Editing a minibinder against a CAP domain-containing protein

The target is a CAP domain-containing protein from Chitinophagaceae: MKFRFLPLIAMALIGLSSCSRRITPVYTYDEPVRSEPVMESNRGNSMEASILHYVNMHRRSLGLRDLQMIEPANQQAYNHSRDMATGRASFGHDGFSQRVSNISNAIGRVSGSAENVAYGNLSAREVVDVWINSAGHRKNMEGNYNQTGIGVYSDRRGVLYFTQIFVRR

The starting design is a 77-residue minibinder: EAIFVIKIKNGRFRLSAYFSRNFGDDDDDDEEDELDEAYAEFQEFARSHGFTFPPGESFSEMLEDFEDFLEQQSAAQ

Co-folded model of the target and the binder:
């Protein structure tokens, strides 16, 4: 079982080029890398609450205000994750305009929006770490938004689909 | 932006994927082209590993099928 080290090394080297093309596959090694002191005092303990925790930690480190979850956005994010996981929607951003419209119908005018999605057997920390280190995803996380919705759905095989919607009101 | 990641965990390959979008990008054509390029890149990556997707699959089905293929490759070692 020696493949774990060699492929991980190759995956790291391929990752060096990801910023230029962003479509290039990126490989990483096994991820239990850190025992970092993270605030785990979130009452929710849900995957969505944990994702928000790490997103807001990143935003605070840059002097940005926390994003606040709103239920209309949470519901839209969950519905999209479910739709991707069940094959009702392609993995990606199809229907994003409608999701924002649905949020706007519930809370009033929305002046800016963005969306990040992810797929895989990922922890909240892993998802957010990859988003932070990806230019397009990071741009959304650091954007001029004040509210967010996060939804995670497990498919029949146990693989997770993640959606985070960012809005400015 | 589109990123596909294959990790090795406990001797098994696992696929992850990440897409991003916002309103405020001033060109929908560029975003549509980026998505098409991501799909084509994923299909080409799979072909380079010896797997070709059946016609007519959704992207979610493609992710599942390729993850299954990767697991089979892991087990064959």
């Amino acid at each position: 079982m020696k493949f774990r080290f060699l492929p991980l090394i190759a995956m790291a080297l391929i990752g060096l080029s990801s910023c230029s093309r962003r479509i290039t596959p990126v490989y990483t090694y096994d991820e239990p890398v850190r025992s970092e002191p993270v605030m785990e005092s979130n009452r929710g303990n849900s995957m969505e609450a944990s994702i928000l925790h790490y997103v807001n930690m990143h935003r605070r480190s840059l002097g940005l205000r926390d994003l606040q979850m709103i239920e209309p956005a949470n519901q839209q994010a969950y519905n999209h994750s479910r739709d991707m996981a069940t094959g009702r929607a392609s993995f990606g951003h199809d229907g994003f305009s409608q999701r924002v419209s649905n949020i706007s119908n519930a809370i009033g005018r929305v002046s800016g929006s963005a969306e990040n999605v992810a797929y895989g057997n990922l922890s909240a920390r892993e998802v957010v770490d990859v988003w932070i280190n990806s230019a397009g995803h990071r741009k959304n996380m650091e954007g001029n938004y004040n509210q967010t919705g996060i939804g995670v759905y497990s498919d029949r095989r146990g693989v997770l689909y993640f959606t985070q919607i960012f809005v400015r009101r | 932006e589109a990123i596909f990641v294959i990790k090795i965990k406990n001797g098994r390959f696992r696929l992850s994927a990440y897409f991003s979008r916002n309103f405020g990008d001033d060109d929908d054509d560029d975003e549509e082209d980026e998505l098409d390029e991501a799909y084509a890149e994923f299909q080409e990556f799979a072909r380079s590993h010896g797997f070709t997707f059946p016609p007519g699959e959704s992207f979610s089905e493609m992710l599942e099928d390729f993850e299954d293929f990767l697991e089979q490759q892991s087990a064959a070692q």

Every structure and binding outcome here comes from computation, not experiment.

The first step, E1R+F23W, is expected to reduce affinity. Binder E1, on the first strand, hydrogen bonds to target S134 and the backbone of A135 and G136. The binder's loop residue F23 lies against target F96, S97 and S113. The variant cannot be placed reliably, so either the charge reversal or the larger ring could be responsible. The starting design remains the parent, the best design so far.

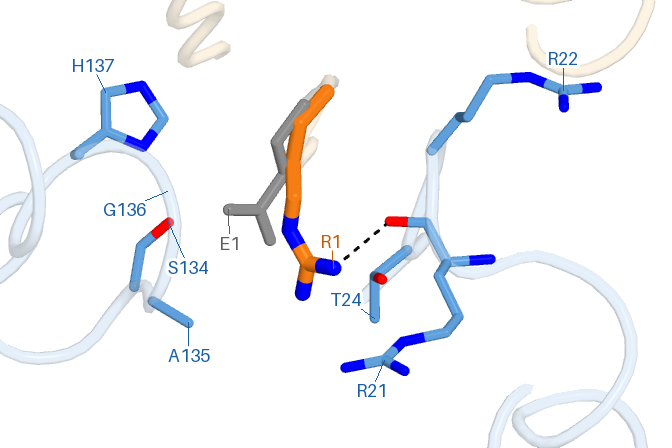
E1R near target S134, A135, G136 and H137, with the old side chain gray, the new one orange and target residues blue. The close-ups each come from a single predicted structure, whose polar contacts are dashed; a bond that most other predictions lack is treated as absent in the text.

Next comes E37K, which is expected to give a weaker binder and is dropped. Binder E37, in the first helix, only grazes target I23, yet with lysine there the predicted complex becomes uncertain. So slight a contact does not explain the loss.

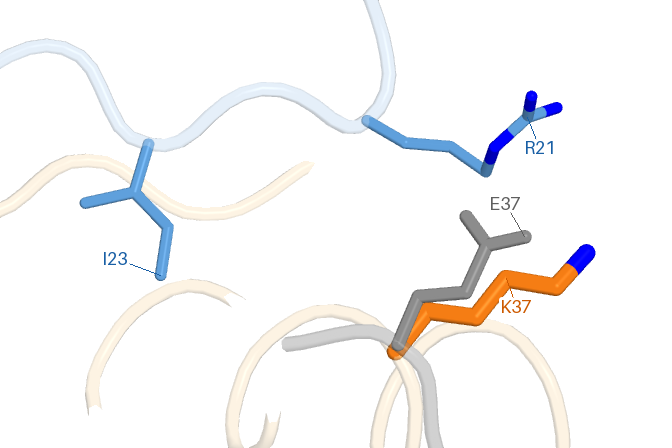
E37K beside target R21 and I23.

R21F+G24D+S48Q is expected to enhance affinity. On the binder's second strand, F21 keeps the backbone hydrogen bonds that arginine made to target H93, E115 and N140, and still rests against target H93 and F96. A phenyl ring plausibly suits those aromatic neighbors better than a charged chain. Binder D24 and Q48 make no lasting contact, while the pose shifts and binder N22 gains a hydrogen bond to target Y145. The edits share the credit and all enter the parent.

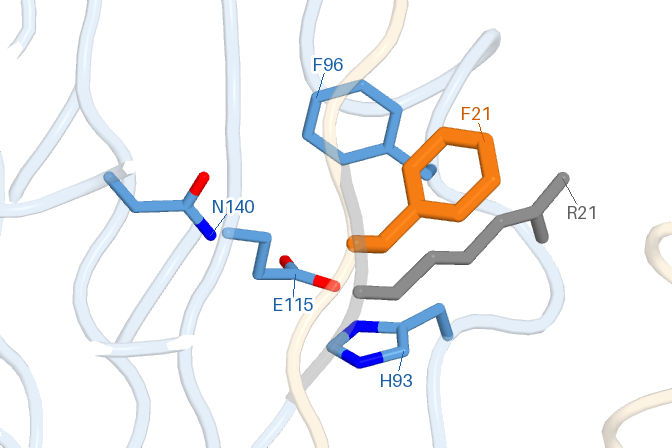
R21F among target H93, F96, E115 and N140.

With S60N+Q73E, both in the second helix, the design is expected to be a stronger binder and becomes the parent. Binder S60 hydrogen bonds to the backbone of target M84. Asparagine keeps that bond, reaches the backbone of target A89 and F91 too, and touches target S90. Since binder position 73 stays off the interface, the longer reach of the amide is the likelier explanation, though it is not tested alone.

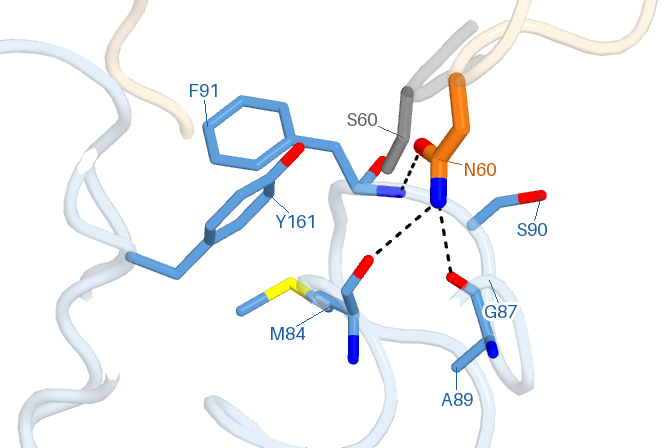
S60N with target M84, A89, S90 and F91.

The step E1K+K7S+F59Y is expected to reduce affinity sharply, and the parent stands. It replaces binder E1 at target S134 and G136, shortens binder K7 where it brushes target Y27 and E126, and adds a hydroxyl to binder F59, which leans on target F91. Burying a hydroxyl without a partner can be costly, but no dependable complex emerges to tell these changes apart.

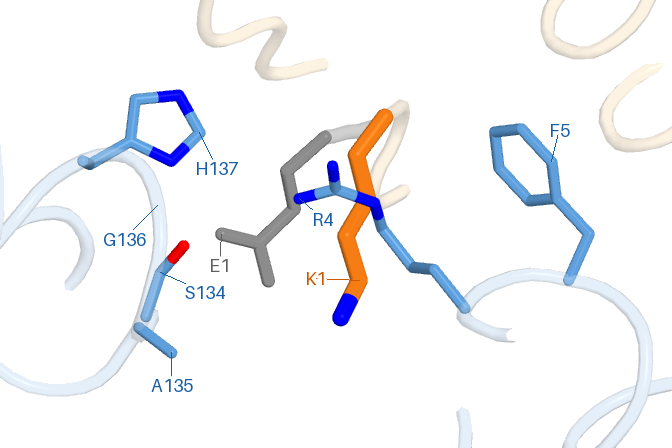
E1K, with the variant laid onto the earlier pose, near target S134, A135, G136 and H137.

E57L+D65E is expected to enhance affinity and is carried forward. Binder position 57 is in a loop and 65 is in the second helix, and neither holds a target contact before or after. Glutamate generally favors helices more than aspartate does, so the effect may be on the binder's own fold, but the contacts offer no explanation.

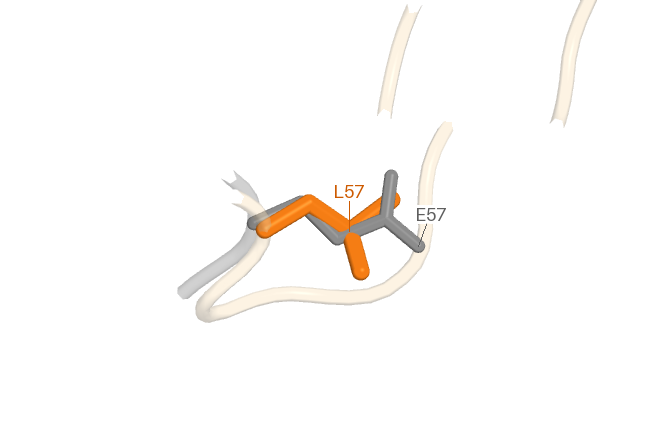
E57L, with the old binder laid onto the new pose and no target residue close enough to draw.

A weaker binder is expected from E34Q+F45Y, both in the first helix. Binder Q34 picks up a contact with target R21, while position 45 stays clear of the target with either ring. Elsewhere, binder F4 meets target I23 and binder E67 forms a salt bridge with target R157. These additions do not account for the decline, a reminder that more contacts need not mean a better design. The pair is discarded.

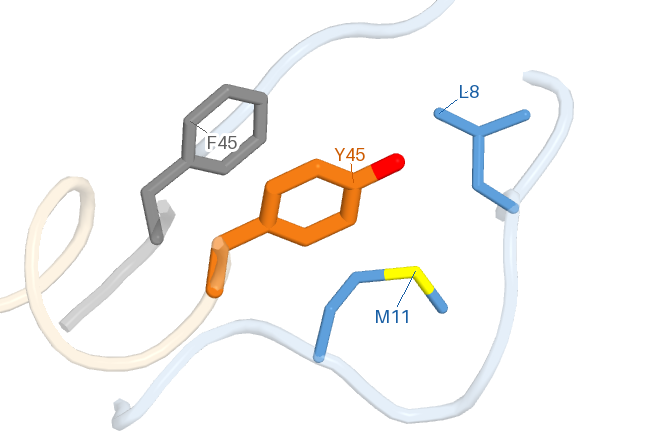
F45Y, with the old binder laid onto the new pose, near target L8 and M11.

F19W+N60M is expected to reduce affinity greatly and is not kept. Binder F19, on the second strand, nestles against target F91, G92, H93 and V117, while its backbone bonds to target H93, V117 and H137. Tryptophan may be too large for that space, and methionine cannot reproduce the side-chain hydrogen bonds of binder N60. Either could explain why the model finds no convincing arrangement.

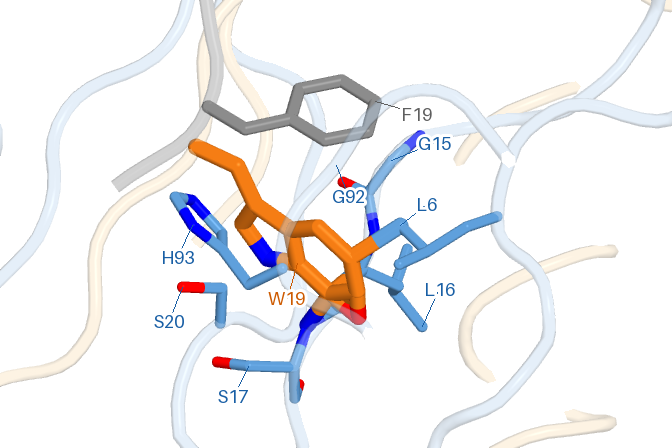
F19W, shown with target S20, G92 and H93.

The variant K9V+S16T+Y18R is expected to be a much weaker binder, with no trustworthy pose, so the parent is unchanged. Binder Y18 fills a largely hydrophobic patch of target A118, L122, V130, W131 and H137, an unlikely home for arginine's charge. Valine also cannot keep binder K9's salt bridge to target E126, and threonine adds a branch where binder S16 meets target L122. The lost aromatic ring is a natural suspect, but it is not isolated.

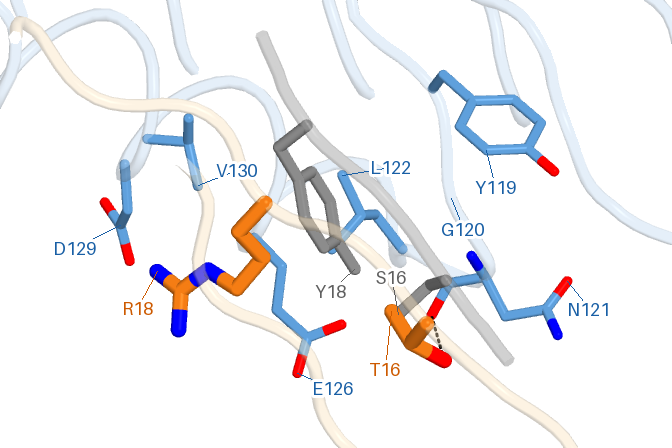
Y18R and S16T near target Y119, L122, E126 and V130.

For E1V+I6L+F21P, a large reduction in affinity is expected, and the edits are set aside. Proline lacks the backbone NH used in strand pairing, and binder F21 pairs with target E115, so this edit may break the pairing as well as remove the ring from target H93 and F96. Valine gives up binder E1's polar side chain, while binder I6 has only a faint contact with target V26 to lose. The complex is too uncertain to confirm a cause.

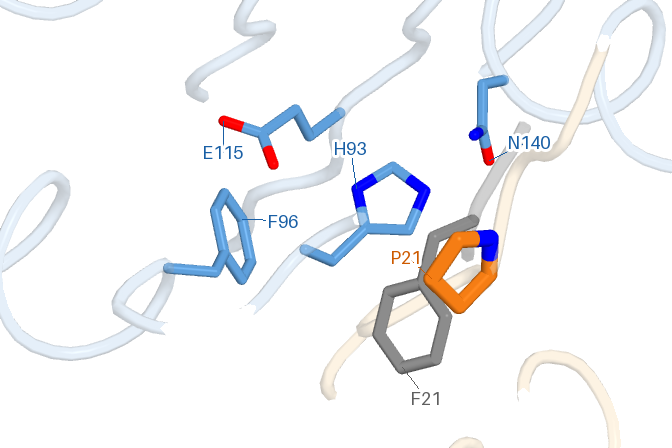
F21P among target H93, F96, E115 and N140.

F23G+E64D is expected to make a stronger binder and becomes the parent. By now binder F23 holds the target only through a backbone bond to S113, which glycine preserves. In the second helix, binder D64 keeps glutamate's backbone bond to target R157 and adds salt bridges to target R156 and R157. The pose shifts: binder D24 now hydrogen bonds to target S113 and Y145, while binder N22 and L63 lose touch with target A114 and F91, respectively. A more flexible loop and a better placed acid may both contribute.

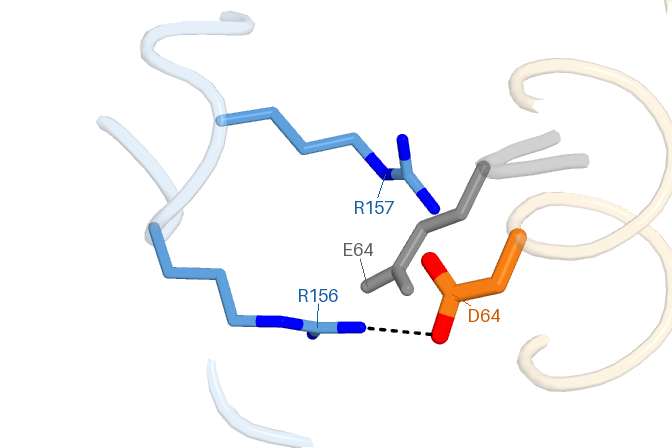
E64D beside target R156 and R157.

Affinity is expected to be enhanced by I8M+E34Q+Q72E, and all are kept. Binder position 8 trades a contact with target L8 for glancing ones with target T28 and Y29. Binder Q34 just reaches target H93, and E72 stays away from the target. Binder E31 and E41 also come to touch target D94 and I23, respectively. No single change clearly explains the gain, and E34Q has now appeared in both a setback and an improvement.

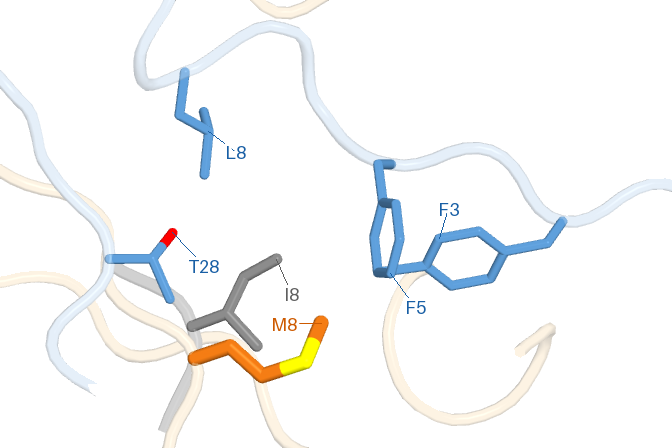
I8M with target F3, F5, L8 and T28.

A2I+F19W+D24G is expected to be a far weaker binder and is rejected. Binder A2 hardly contacts target R22, but glycine removes the side chain with which binder D24 bonds to target S113 and Y145. Tryptophan again replaces binder F19, and again no credible complex results. That repetition suggests a tight fit around the phenyl ring, although F19W has company both times.

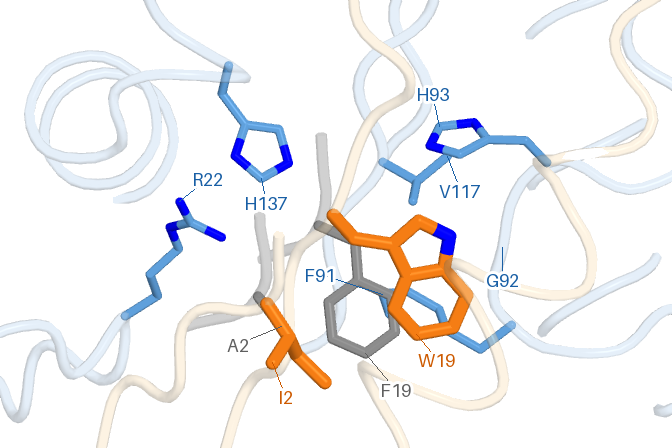
F19W and A2I with target R22, F91, G92, H93, V117 and H137.

E1K on its own is expected to leave affinity about the same, so the parent stays. Lysine loses binder E1's hydrogen bonds to target S134 and G136. The pose shifts, binder E71 gains a salt bridge to target R157, and a few contacts fade, including binder Y18's with target W131. Binder E1 thus looks dispensable here, which hints that the earlier losses involving it owed more to the accompanying edits.

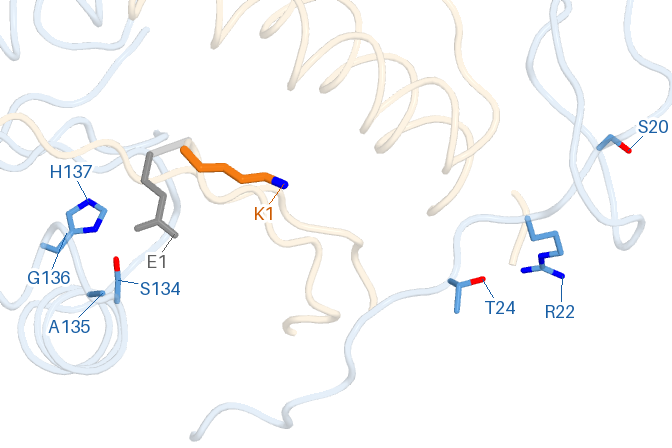
E1K near target S134, A135, G136 and H137.

The single edit L35D is expected to enhance affinity, giving a new parent. In the binder's first helix, leucine rests on target S90. Aspartate instead sits against target G92 and H93 and hydrogen bonds to the backbone of H93 and D94. A carboxylate is a good acceptor for exposed backbone NH groups, which probably explains why it beats a hydrophobic side chain here. Binder Y39 also gains a bond to the backbone of target F91, and the improvement comes despite binder E32 approaching the like charge of target D94.

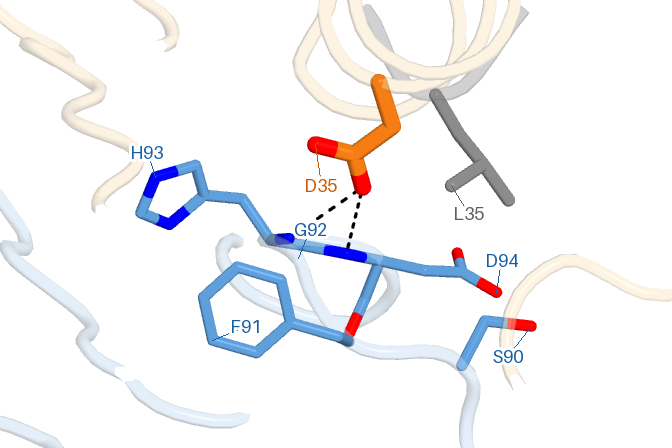
L35D along target S90, F91, G92, H93 and D94.

V5E+L63M is expected to be neither a stronger nor a weaker binder and is not adopted. Binder position 5 gives up target Y27 for a light touch on V130, while binder M63 reaches target F91 as well as Y119. As the pose shifts, binder R14 bonds to target N121, but binder S16 and A17 lose their packing against target L122 and Y119, respectively. The gains and losses may simply cancel.

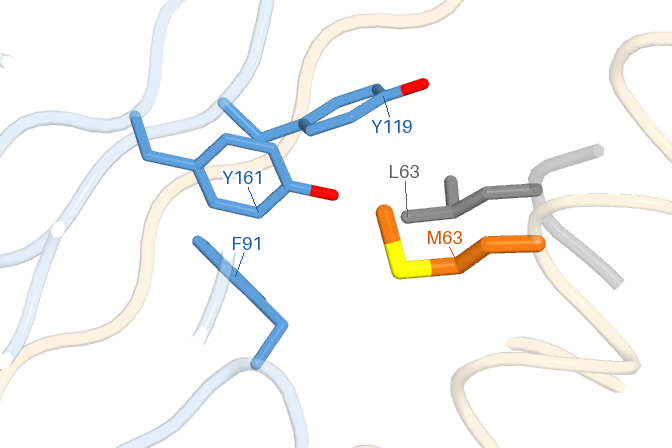
L63M with target F91, Y119 and Y161.

E31I+E41Y is expected to reduce affinity steeply, and the parent holds. Binder E31, in the first helix, now lies against target H93 and F96 and hydrogen bonds to S97 and the backbone of F96 and S97. Isoleucine's side chain can make no such bonds. Binder E41 only skims target R21, making position 31 the likelier cause, though without a reliable pose the bulky tyrosine cannot be cleared.

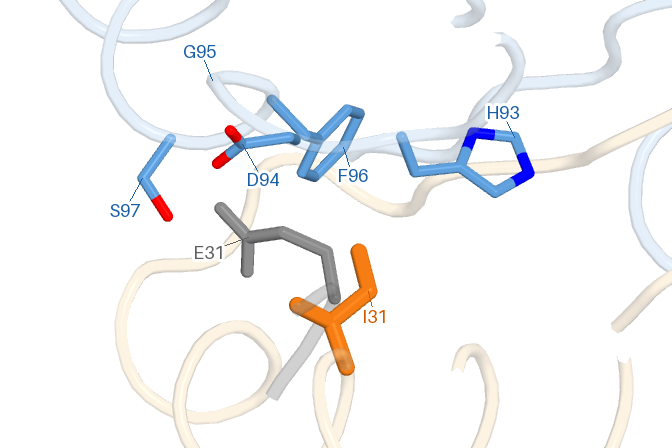
E31I, with the variant laid onto the earlier pose, beside target H93, D94, F96 and S97.

With E41A, little change in affinity is expected, and the parent is retained. Alanine drops the marginal contact with target R21, and binder E1 gains a bond to the backbone of target A135. The acid at binder position 41 seems unnecessary, which fits E31I driving the previous loss, although alanine says little about room for tyrosine.

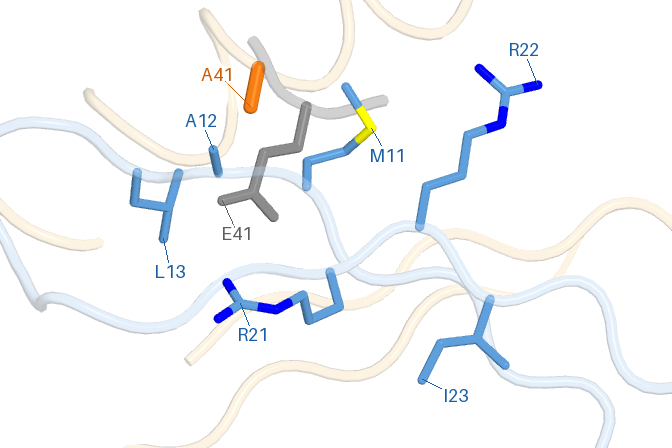
E41A near target R21, R22 and I23.

The best design overall is the parent established by L35D. It carries I8M+R21F+F23G+G24D+E34Q+L35D+S48Q+E57L+S60N+E64D+D65E+Q72E+Q73E and is expected to be a much stronger binder than the start, with a confidently modelled interface.

Its sequence is: EAIFVIKMKNGRFRLSAYFSFNGDDDDDDDEEDQDDEAYAEFQEFARQHGFTFPPGLSFNEMLDEFEDFLEEESAAQ

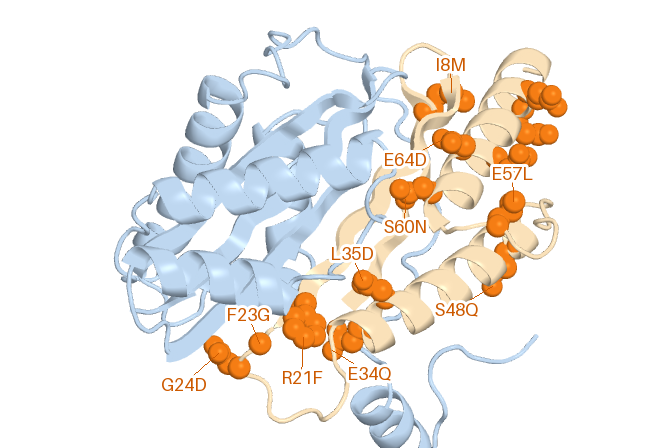
The final complex, with the target pale blue, the binder pale orange and side chains that differ from the start as orange spheres.

The predictions favor a binder whose second strand pairs with the target's, through backbone bonds from binder A17, F19, F21 and G23 to target Y119, V117, E115 and S113. Along it, they favor aromatic side chains: binder Y18 on the patch around target V130 and W131, F19 between target F91 and V117, and F21 against target H93 and F96.

Around that core, the predictions favor polar side chains that reach the target's backbone: binder E31 and D35 along target H93 to S97, N60 at target M84, A89 and F91, and D24 at target S113 and Y145. Acidic binder D64 and D68 complement target R157. Of all the retained edits, only L35D is supported by a step of its own.

Binder positions 1 and 41 each tolerate a substitution. The changes to avoid are lysine at binder position 37 and, on the evidence of combined edits only, arginine at 18, tryptophan at 19, proline at 21, and the loss of hydrogen-bonding side chains at 24, 31 and 60.